Scientist: The target is a DUF1858 domain-containing protein from Bacilli, with this sequence: MDNVIDFTVPVFKVLEKFPEIKPLLVKAGFKPLTDPKMLNSVGRLVSLNQGAKKINVKPNDLAKQLEWNGYEVKGVTEA

The starting minibinder is: SDEEEGERLVEEIRQELQATRSPRIKEMLTFAVAWRLFAFFAKYGGAPDVDRLLAEELARILRDLKRAKRALSQ

In silico complex, binder last:
């Protein structure tokens, strides 16, 4: 599953596999990802589902943006 | 190094959060930890000794997390 973004794993793991989506996540509201020390701490502890919820972005809206950019997604929560 | 110690402590925190069985408690503790780290970086993000300060804060977070989990298992 080379092109699948898992919304349930830590953001750090997602960006390790798909580093090219970092600007898209920052533009969507994940500005702390620009700080390597935040990525290495908070990013290892929270998933895209949890991070989106924190910044008041619906995970499904983020998932649609990623799909528009050619990725498949899984594990997306509605909450 | 302080950076390596910080990375080790983050992994220990991750393991403690993952070991929490209740999804609601796990989410609550995860957000509490994330909030403390956001507050830490808001105050100390530009400090020259940030790696040392971060390791010290992560150690406190881990200790508090273990204590909170023990209290919740009562």
């Amino acid at each position: 599953m080379d092109n699948v973004i898992d919304f349930t794993v830590p953001v750090f793991k997602v960006l390790e596999k798909f580093p090219e989506i970092k600007p898209l996540l920052v533009k969507a509201g994940f500005k702390p990802l620009t700080d390597p020390k935040m990525l290495n701490s908070v990013g290892r502890l929270v998933s895209l589902n949890q991070g989106a919820k924190k910044i008041n972005v619906k995970p499904n809206d983020l998932a649609k943006q990623l799909e528009w950019n050619g990725y498949e997604v899984k594990g997306v929560t509605e909450a | 190094s302080d950076e390596e110690e910080g990375e080790r402590l983050v992994e220990e925190i991750r393991q403690e959060l993952q070991a929490t069985r209740s999804p609601r408690i796990k989410e609550m503790l995860t957000f509490a930890v994330a909030w403390r780290l956001f507050a830490f970086f808001a105050k100390y993000g530009g400090a020259p000794d940030v790696d040392r300060l971060l390791a010290e804060e992560l150690a406190r977070i881990l200790r508090d997390l273990k204590r909170a989990k023990r209290a919740l298992s009562q």

Colleague: Every structure and every change in binding here is a computed prediction rather than a measurement.

Scientist: Good or bad for binding: A34Y?

Colleague: Bad, by the prediction, so the starting sequence remains the working design. Ala34, in the binder's second helix, only grazes the target's Val42 and Val46. Tyrosine presses against both and reaches target Lys54, but the binder's Phe38 loses its contacts with target Pro32, Met38 and Lys54. The large ring probably crowds this patch and disturbs how the helix sits.

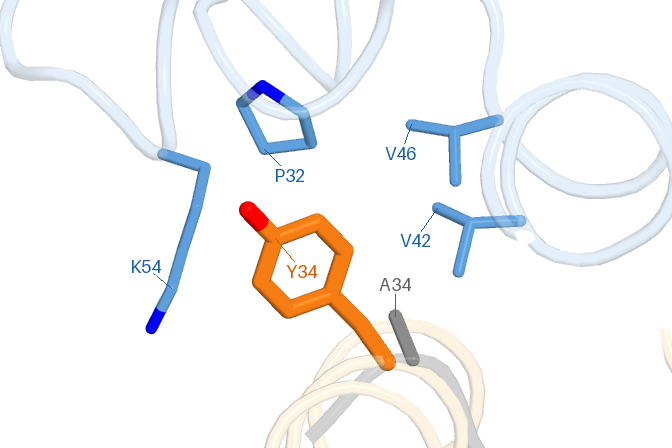
A34Y, with the old side chain in gray, the new one in orange, and target Pro32, Val42, Val46 and Lys54 in blue. In every panel, a dashed line is a polar contact in that particular model; the text counts only contacts that most of the models share.

Scientist: Pick the word for the F31Y variant's binding: stronger or weaker?

Colleague: Neither; it is predicted to be about equal, and the substitution isn't kept. Binder Phe31, also in the second helix, rests against the target's Gln50 and Lys53. Tyrosine stays against Gln50 and hydrogen-bonds to its backbone, but gives up Lys53. The gain and the loss may simply cancel.

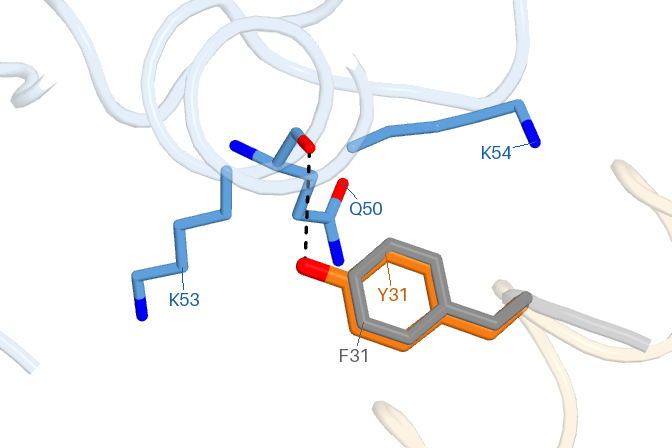
F31Y beside target Gln50, Lys53 and Lys54.

Scientist: Would L37Q together with F38G strengthen how the binder grips the target?

Colleague: No, the predicted grip is far weaker, and neither is kept. In the binder's second helix, Leu37 covers target Val42, while Phe38 lies against target Pro32, Met38 and Lys54. The variant can't be placed reliably on the target, so its contacts are unknown. Making one side chain polar and removing the other plausibly strips the cover from a largely hydrophobic patch, and glycine may also loosen the helix. The blame can't be assigned to either alone.

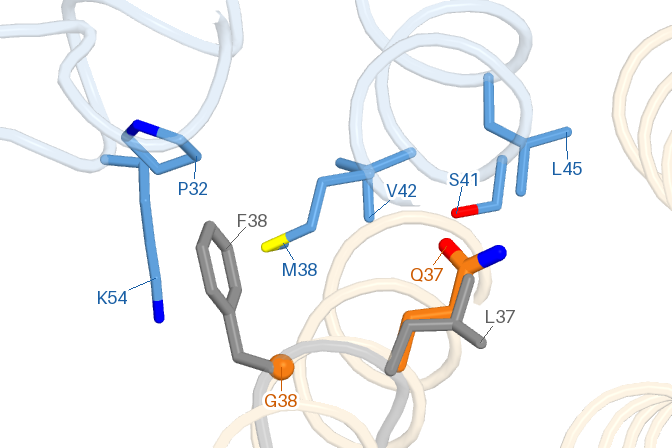
L37Q and F38G laid onto the earlier design's pose, with target Pro32, Met38, Ser41, Val42, Leu45 and Lys54.

Scientist: Before I put E27S with F31E on the order sheet, tell me: does the pair hurt binding?

Colleague: No, it's essentially neutral in the prediction, and the working design stays as it is. Glu27, in the binder's second helix, forms a salt bridge with target Lys53, whereas serine only brushes target Gln50. Glutamate at 31 loses the ring's contacts with Gln50 and Lys53 and finds no lasting partner. The contacts don't explain why these losses cost so little, though the pair does preserve a negative charge in the area.

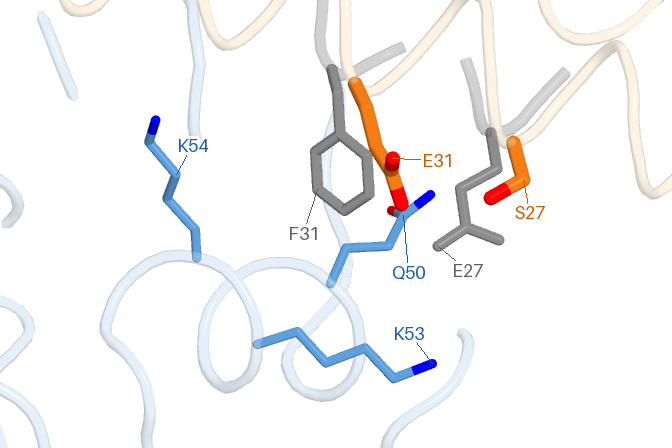
E27S and F31E near target Gln50, Lys53 and Lys54.

Scientist: Does E27H improve binding to the target?

Colleague: No, it makes predicted binding worse, so Glu27 stays. Histidine gives up the salt bridge to target Lys53 and hardly reaches Gln50. Serine has much the same contacts, so the missing bridge is unlikely to be the whole story. Histidine's bulk may matter, or the fact that no new glutamate at binder position 31 replaces the charge.

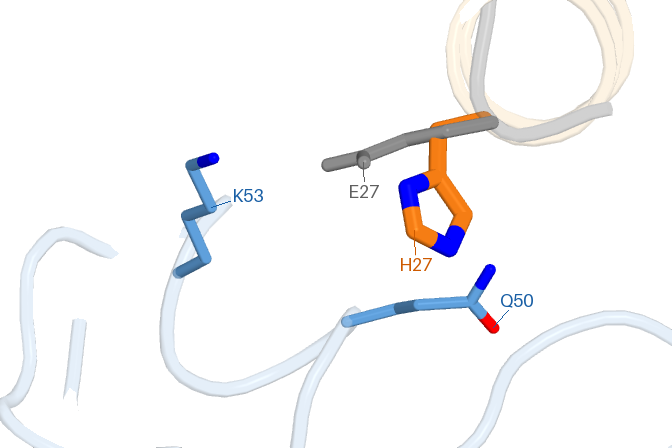
E27H with target Gln50 and Lys53.

Scientist: Could you give me your best estimate of whether D51T strengthens, weakens or preserves binding?

Colleague: Weakens it greatly, by this estimate, and it is set aside. Asp51, in the binder's third helix, makes a salt bridge with target Lys37. With threonine there is no trustworthy model of the complex. Its short, uncharged, branched side chain may be a poor partner for the lysine, and it tends to suit helices poorly, but both explanations are inferences.

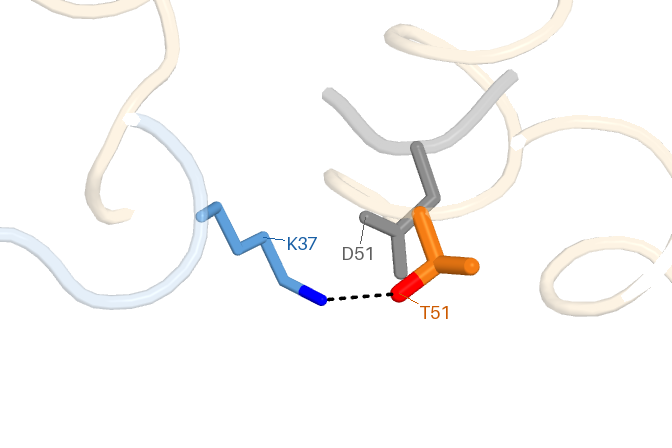
D51T with target Lys37.

Scientist: Is F31M good or bad for binding?

Colleague: Good, according to the prediction, and this variant becomes the working design. Methionine keeps phenylalanine's contact with target Gln50 and lets go of Lys53. Meanwhile the binder's Glu27, one helical turn away, settles against Gln50 and gains a hydrogen bond to it. A flexible side chain in place of a rigid ring may leave its neighbor room for a closer fit.

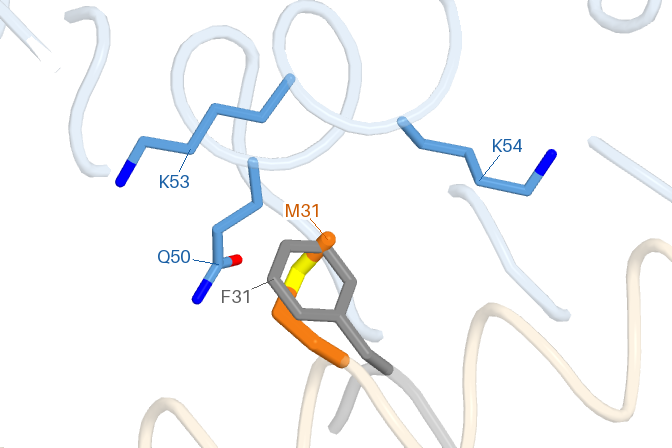
F31M alongside target Gln50, Lys53 and Lys54.

Scientist: Which word fits the L17F variant's binding: stronger or weaker?

Colleague: Weaker, as modelled, so Leu17 stays. This leucine, in the binder's first helix, only skims target Leu45, and phenylalanine makes fuller contact with it. That added contact doesn't account for a loss. Perhaps the ring is hard to accommodate without straining the surrounding packing.

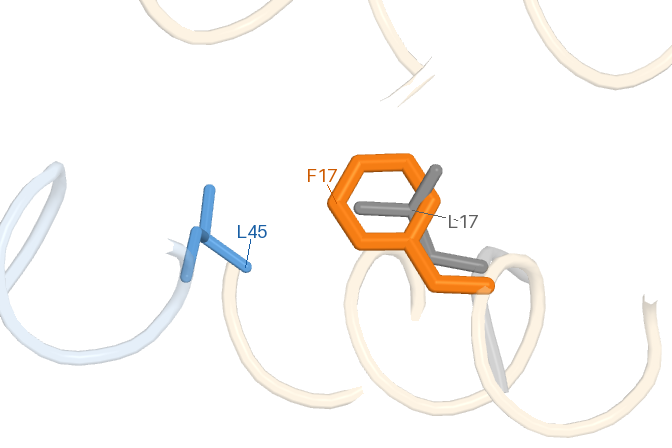
L17F with target Leu45.

Scientist: Would E27F strengthen the binder's grip?

Colleague: No, it weakens the computed grip and is dropped. In the working design, Glu27 lies against target Gln50, hydrogen-bonds to it and pairs with Lys53. Phenylalanine touches both residues, and binder Met31 gains a contact with target Val46, but the polar interactions are gone. Taken with histidine, this suggests that a bulky ring is a poor exchange for an acid beside these polar side chains.

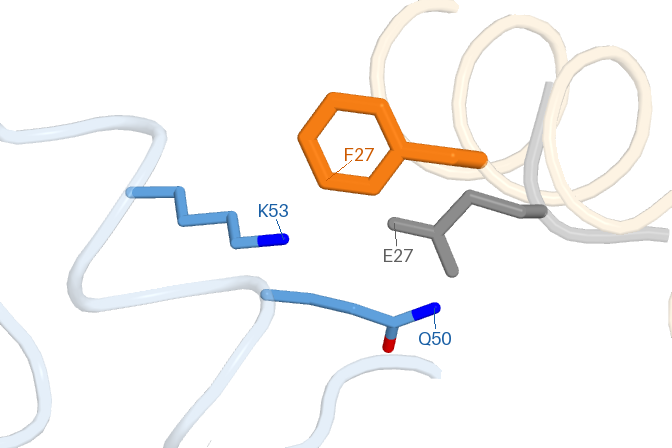
E27F beside target Gln50 and Lys53.

Scientist: Before E27D goes on the order sheet, does it hurt binding?

Colleague: No, it's expected to be essentially neutral, and the working design keeps glutamate. Aspartate, one carbon shorter, retains the hydrogen bond to target Gln50 but loses the packing against it and the salt bridge to Lys53. That bridge therefore looks dispensable, at least while the charge and the hydrogen bond remain.

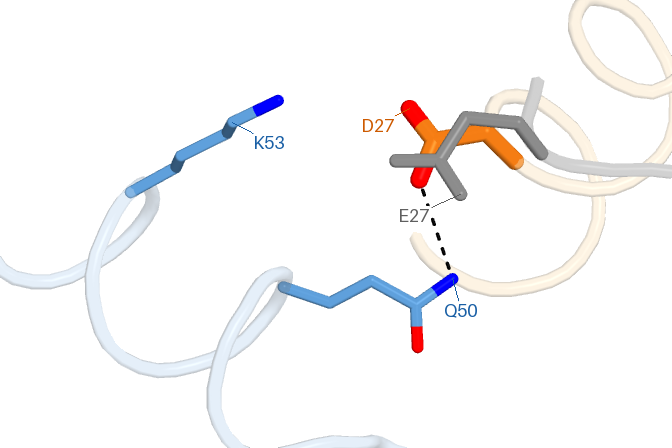
E27D near target Gln50 and Lys53.

Scientist: Does W35E improve binding to the target?

Colleague: Yes, in the prediction, and it joins F31M in the working design. Trp35, in the binder's second helix, leans on target Lys54, and glutamate forms a salt bridge with that same residue. Lysine offers both a hydrocarbon stem and a charged tip. From this position, pairing with the tip appears to be worth more than laying a large ring alongside.

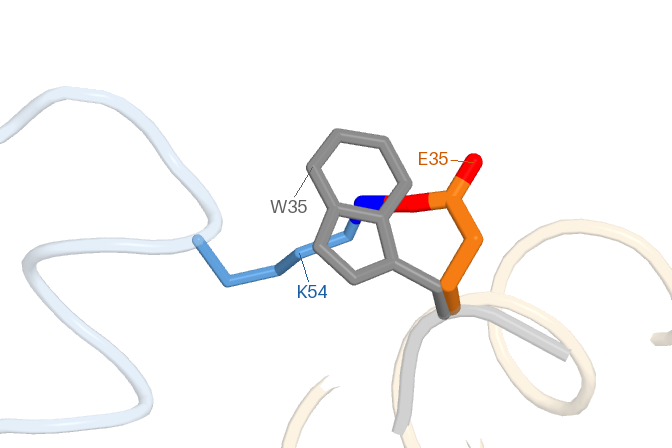
W35E with target Lys54.

Scientist: What's your best estimate for F38L with D51H: does the pair strengthen, weaken or preserve binding?

Colleague: Preserves it, by this estimate, and neither is carried forward. Binder Phe38 now nestles among target Pro32, Met38, Val42 and Lys54, while leucine makes only glancing contact with Pro32 and Val42. Histidine at 51 replaces the salt bridge to target Lys37 with packing against it. So neither the ring nor that bridge seems indispensable, although the separate effects are unknown. The trouble with threonine at 51 is probably more than lost charge.

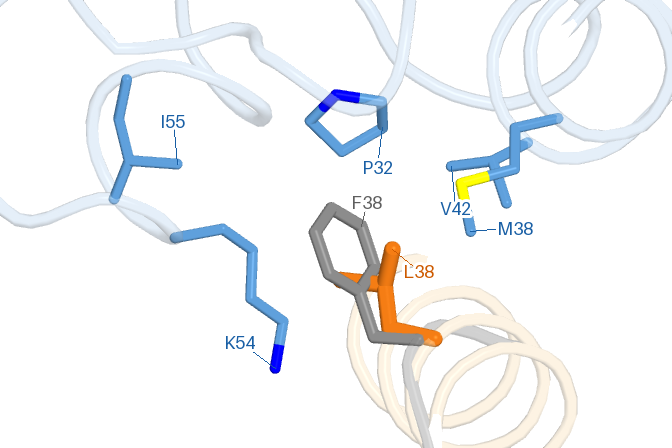
F38L among target Pro32, Met38, Val42, Lys54 and Ile55.

Scientist: Good or bad for binding: I13F?

Colleague: Bad, with a large predicted loss, so Ile13 stays. Isoleucine and phenylalanine both meet target Leu45 from the binder's first helix, but with the ring present, the neighboring binder Arg14 loses its own contact with Leu45. As with L17F, the likely lesson is that there is little room for extra bulk around this target leucine.

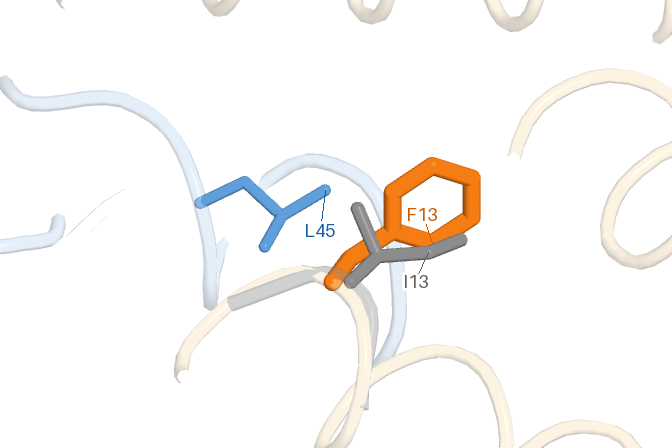
I13F beside target Leu45.

Scientist: Stronger or weaker: which describes binding for the E7D variant?

Colleague: Neither; it is computed to be about equal, and it isn't adopted. Glu7, in the binder's first helix, has no persistent contact with the target. Aspartate gains a hydrogen bond to target Asn40. Such a bond may bring little when both partners could bond to water instead.

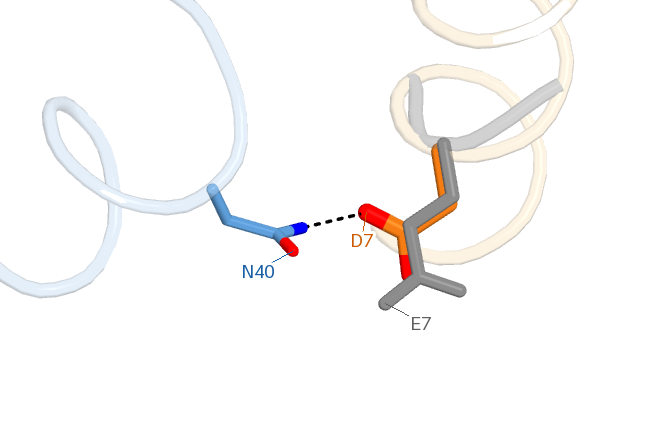
E7D with target Asn40.

Scientist: Would E7A together with S73G tighten the binder's hold?

Colleague: Yes, the pair strengthens predicted binding, and both enter the working design. Neither position 7 nor position 73, in a loop at the binder's end, makes lasting contact with the target before or after. The contacts therefore don't explain the gain, and neither substitution can take the credit alone.

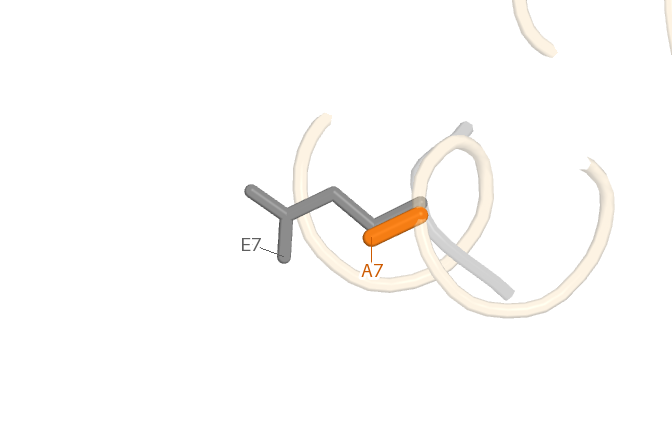
E7A, with no target residue close enough to be drawn.

Scientist: Before I order F38E, tell me: does it hurt binding to the target?

Colleague: No, it's predicted to be essentially neutral, and Phe38 stays. Glutamate loses the ring's contacts with target Pro32 and Val42, but still lies against Met38 and Lys54 and adds a salt bridge to the latter. Elsewhere, binder Ala34 gains contact with Lys54, binder Val10 parts from target Leu45, and binder Glu27 loses its bridge to target Lys53. The new charge pair may offset those losses.

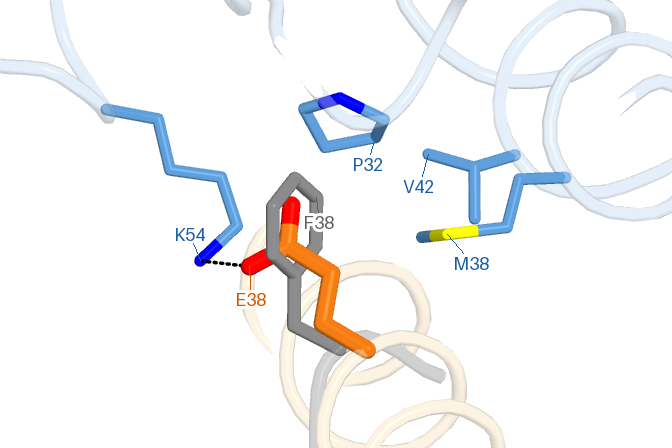
F38E among target Pro32, Met38, Val42 and Lys54.

Scientist: Which design comes out best overall?

Colleague: The one carrying E7A, F31M, W35E and S73G. It is predicted to bind far better than the start, and its interface is modelled with confidence. Its sequence is: SDEEEGARLVEEIRQELQATRSPRIKEMLTMAVAERLFAFFAKYGGAPDVDRLLAEELARILRDLKRAKRALGQ

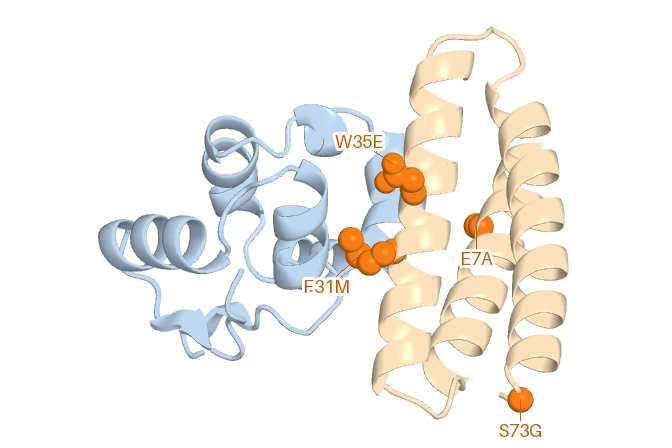
The whole final complex, with the target in pale blue, the binder in pale orange, and side chains that differ from the start as orange spheres.

Scientist: So what does this target want from a binder?

Colleague: The predictions favor a snug cover for its hydrophobic residues, with acidic partners for its lysines. In the binder's first helix, Val10, Ile13 and Arg14 gather around target Leu45, with Val10 also meeting Ser41 and Arg44. In the second, Leu37, Phe38 and Phe41 cover the target's Pro32, Met38 and Val42. Binder Phe41 and Val50 also lie along target Lys37.

The binder's Glu27, Glu35 and Asp51 pair with target Lys53, Lys54 and Lys37, respectively. Glutamate is favored over tryptophan at 35, and either acid serves at 27, where both hydrogen-bond to target Gln50. At 31, flexible methionine is preferred to the aromatic rings tried, and it ends up against target Gln50 and Lys54. Position 38 has some latitude, accepting glutamate, or leucine when paired with histidine at 51. Binder Ala7 and Gly73 are favored together, for reasons the contacts don't reveal.

The predictions argue against aromatic bulk at binder positions 13, 17, 27 and 34, against threonine at 51, and against combining glutamine at 37 with glycine at 38. An added contact doesn't guarantee better predicted binding, so judge each substitution also by what its neighbors gain or lose.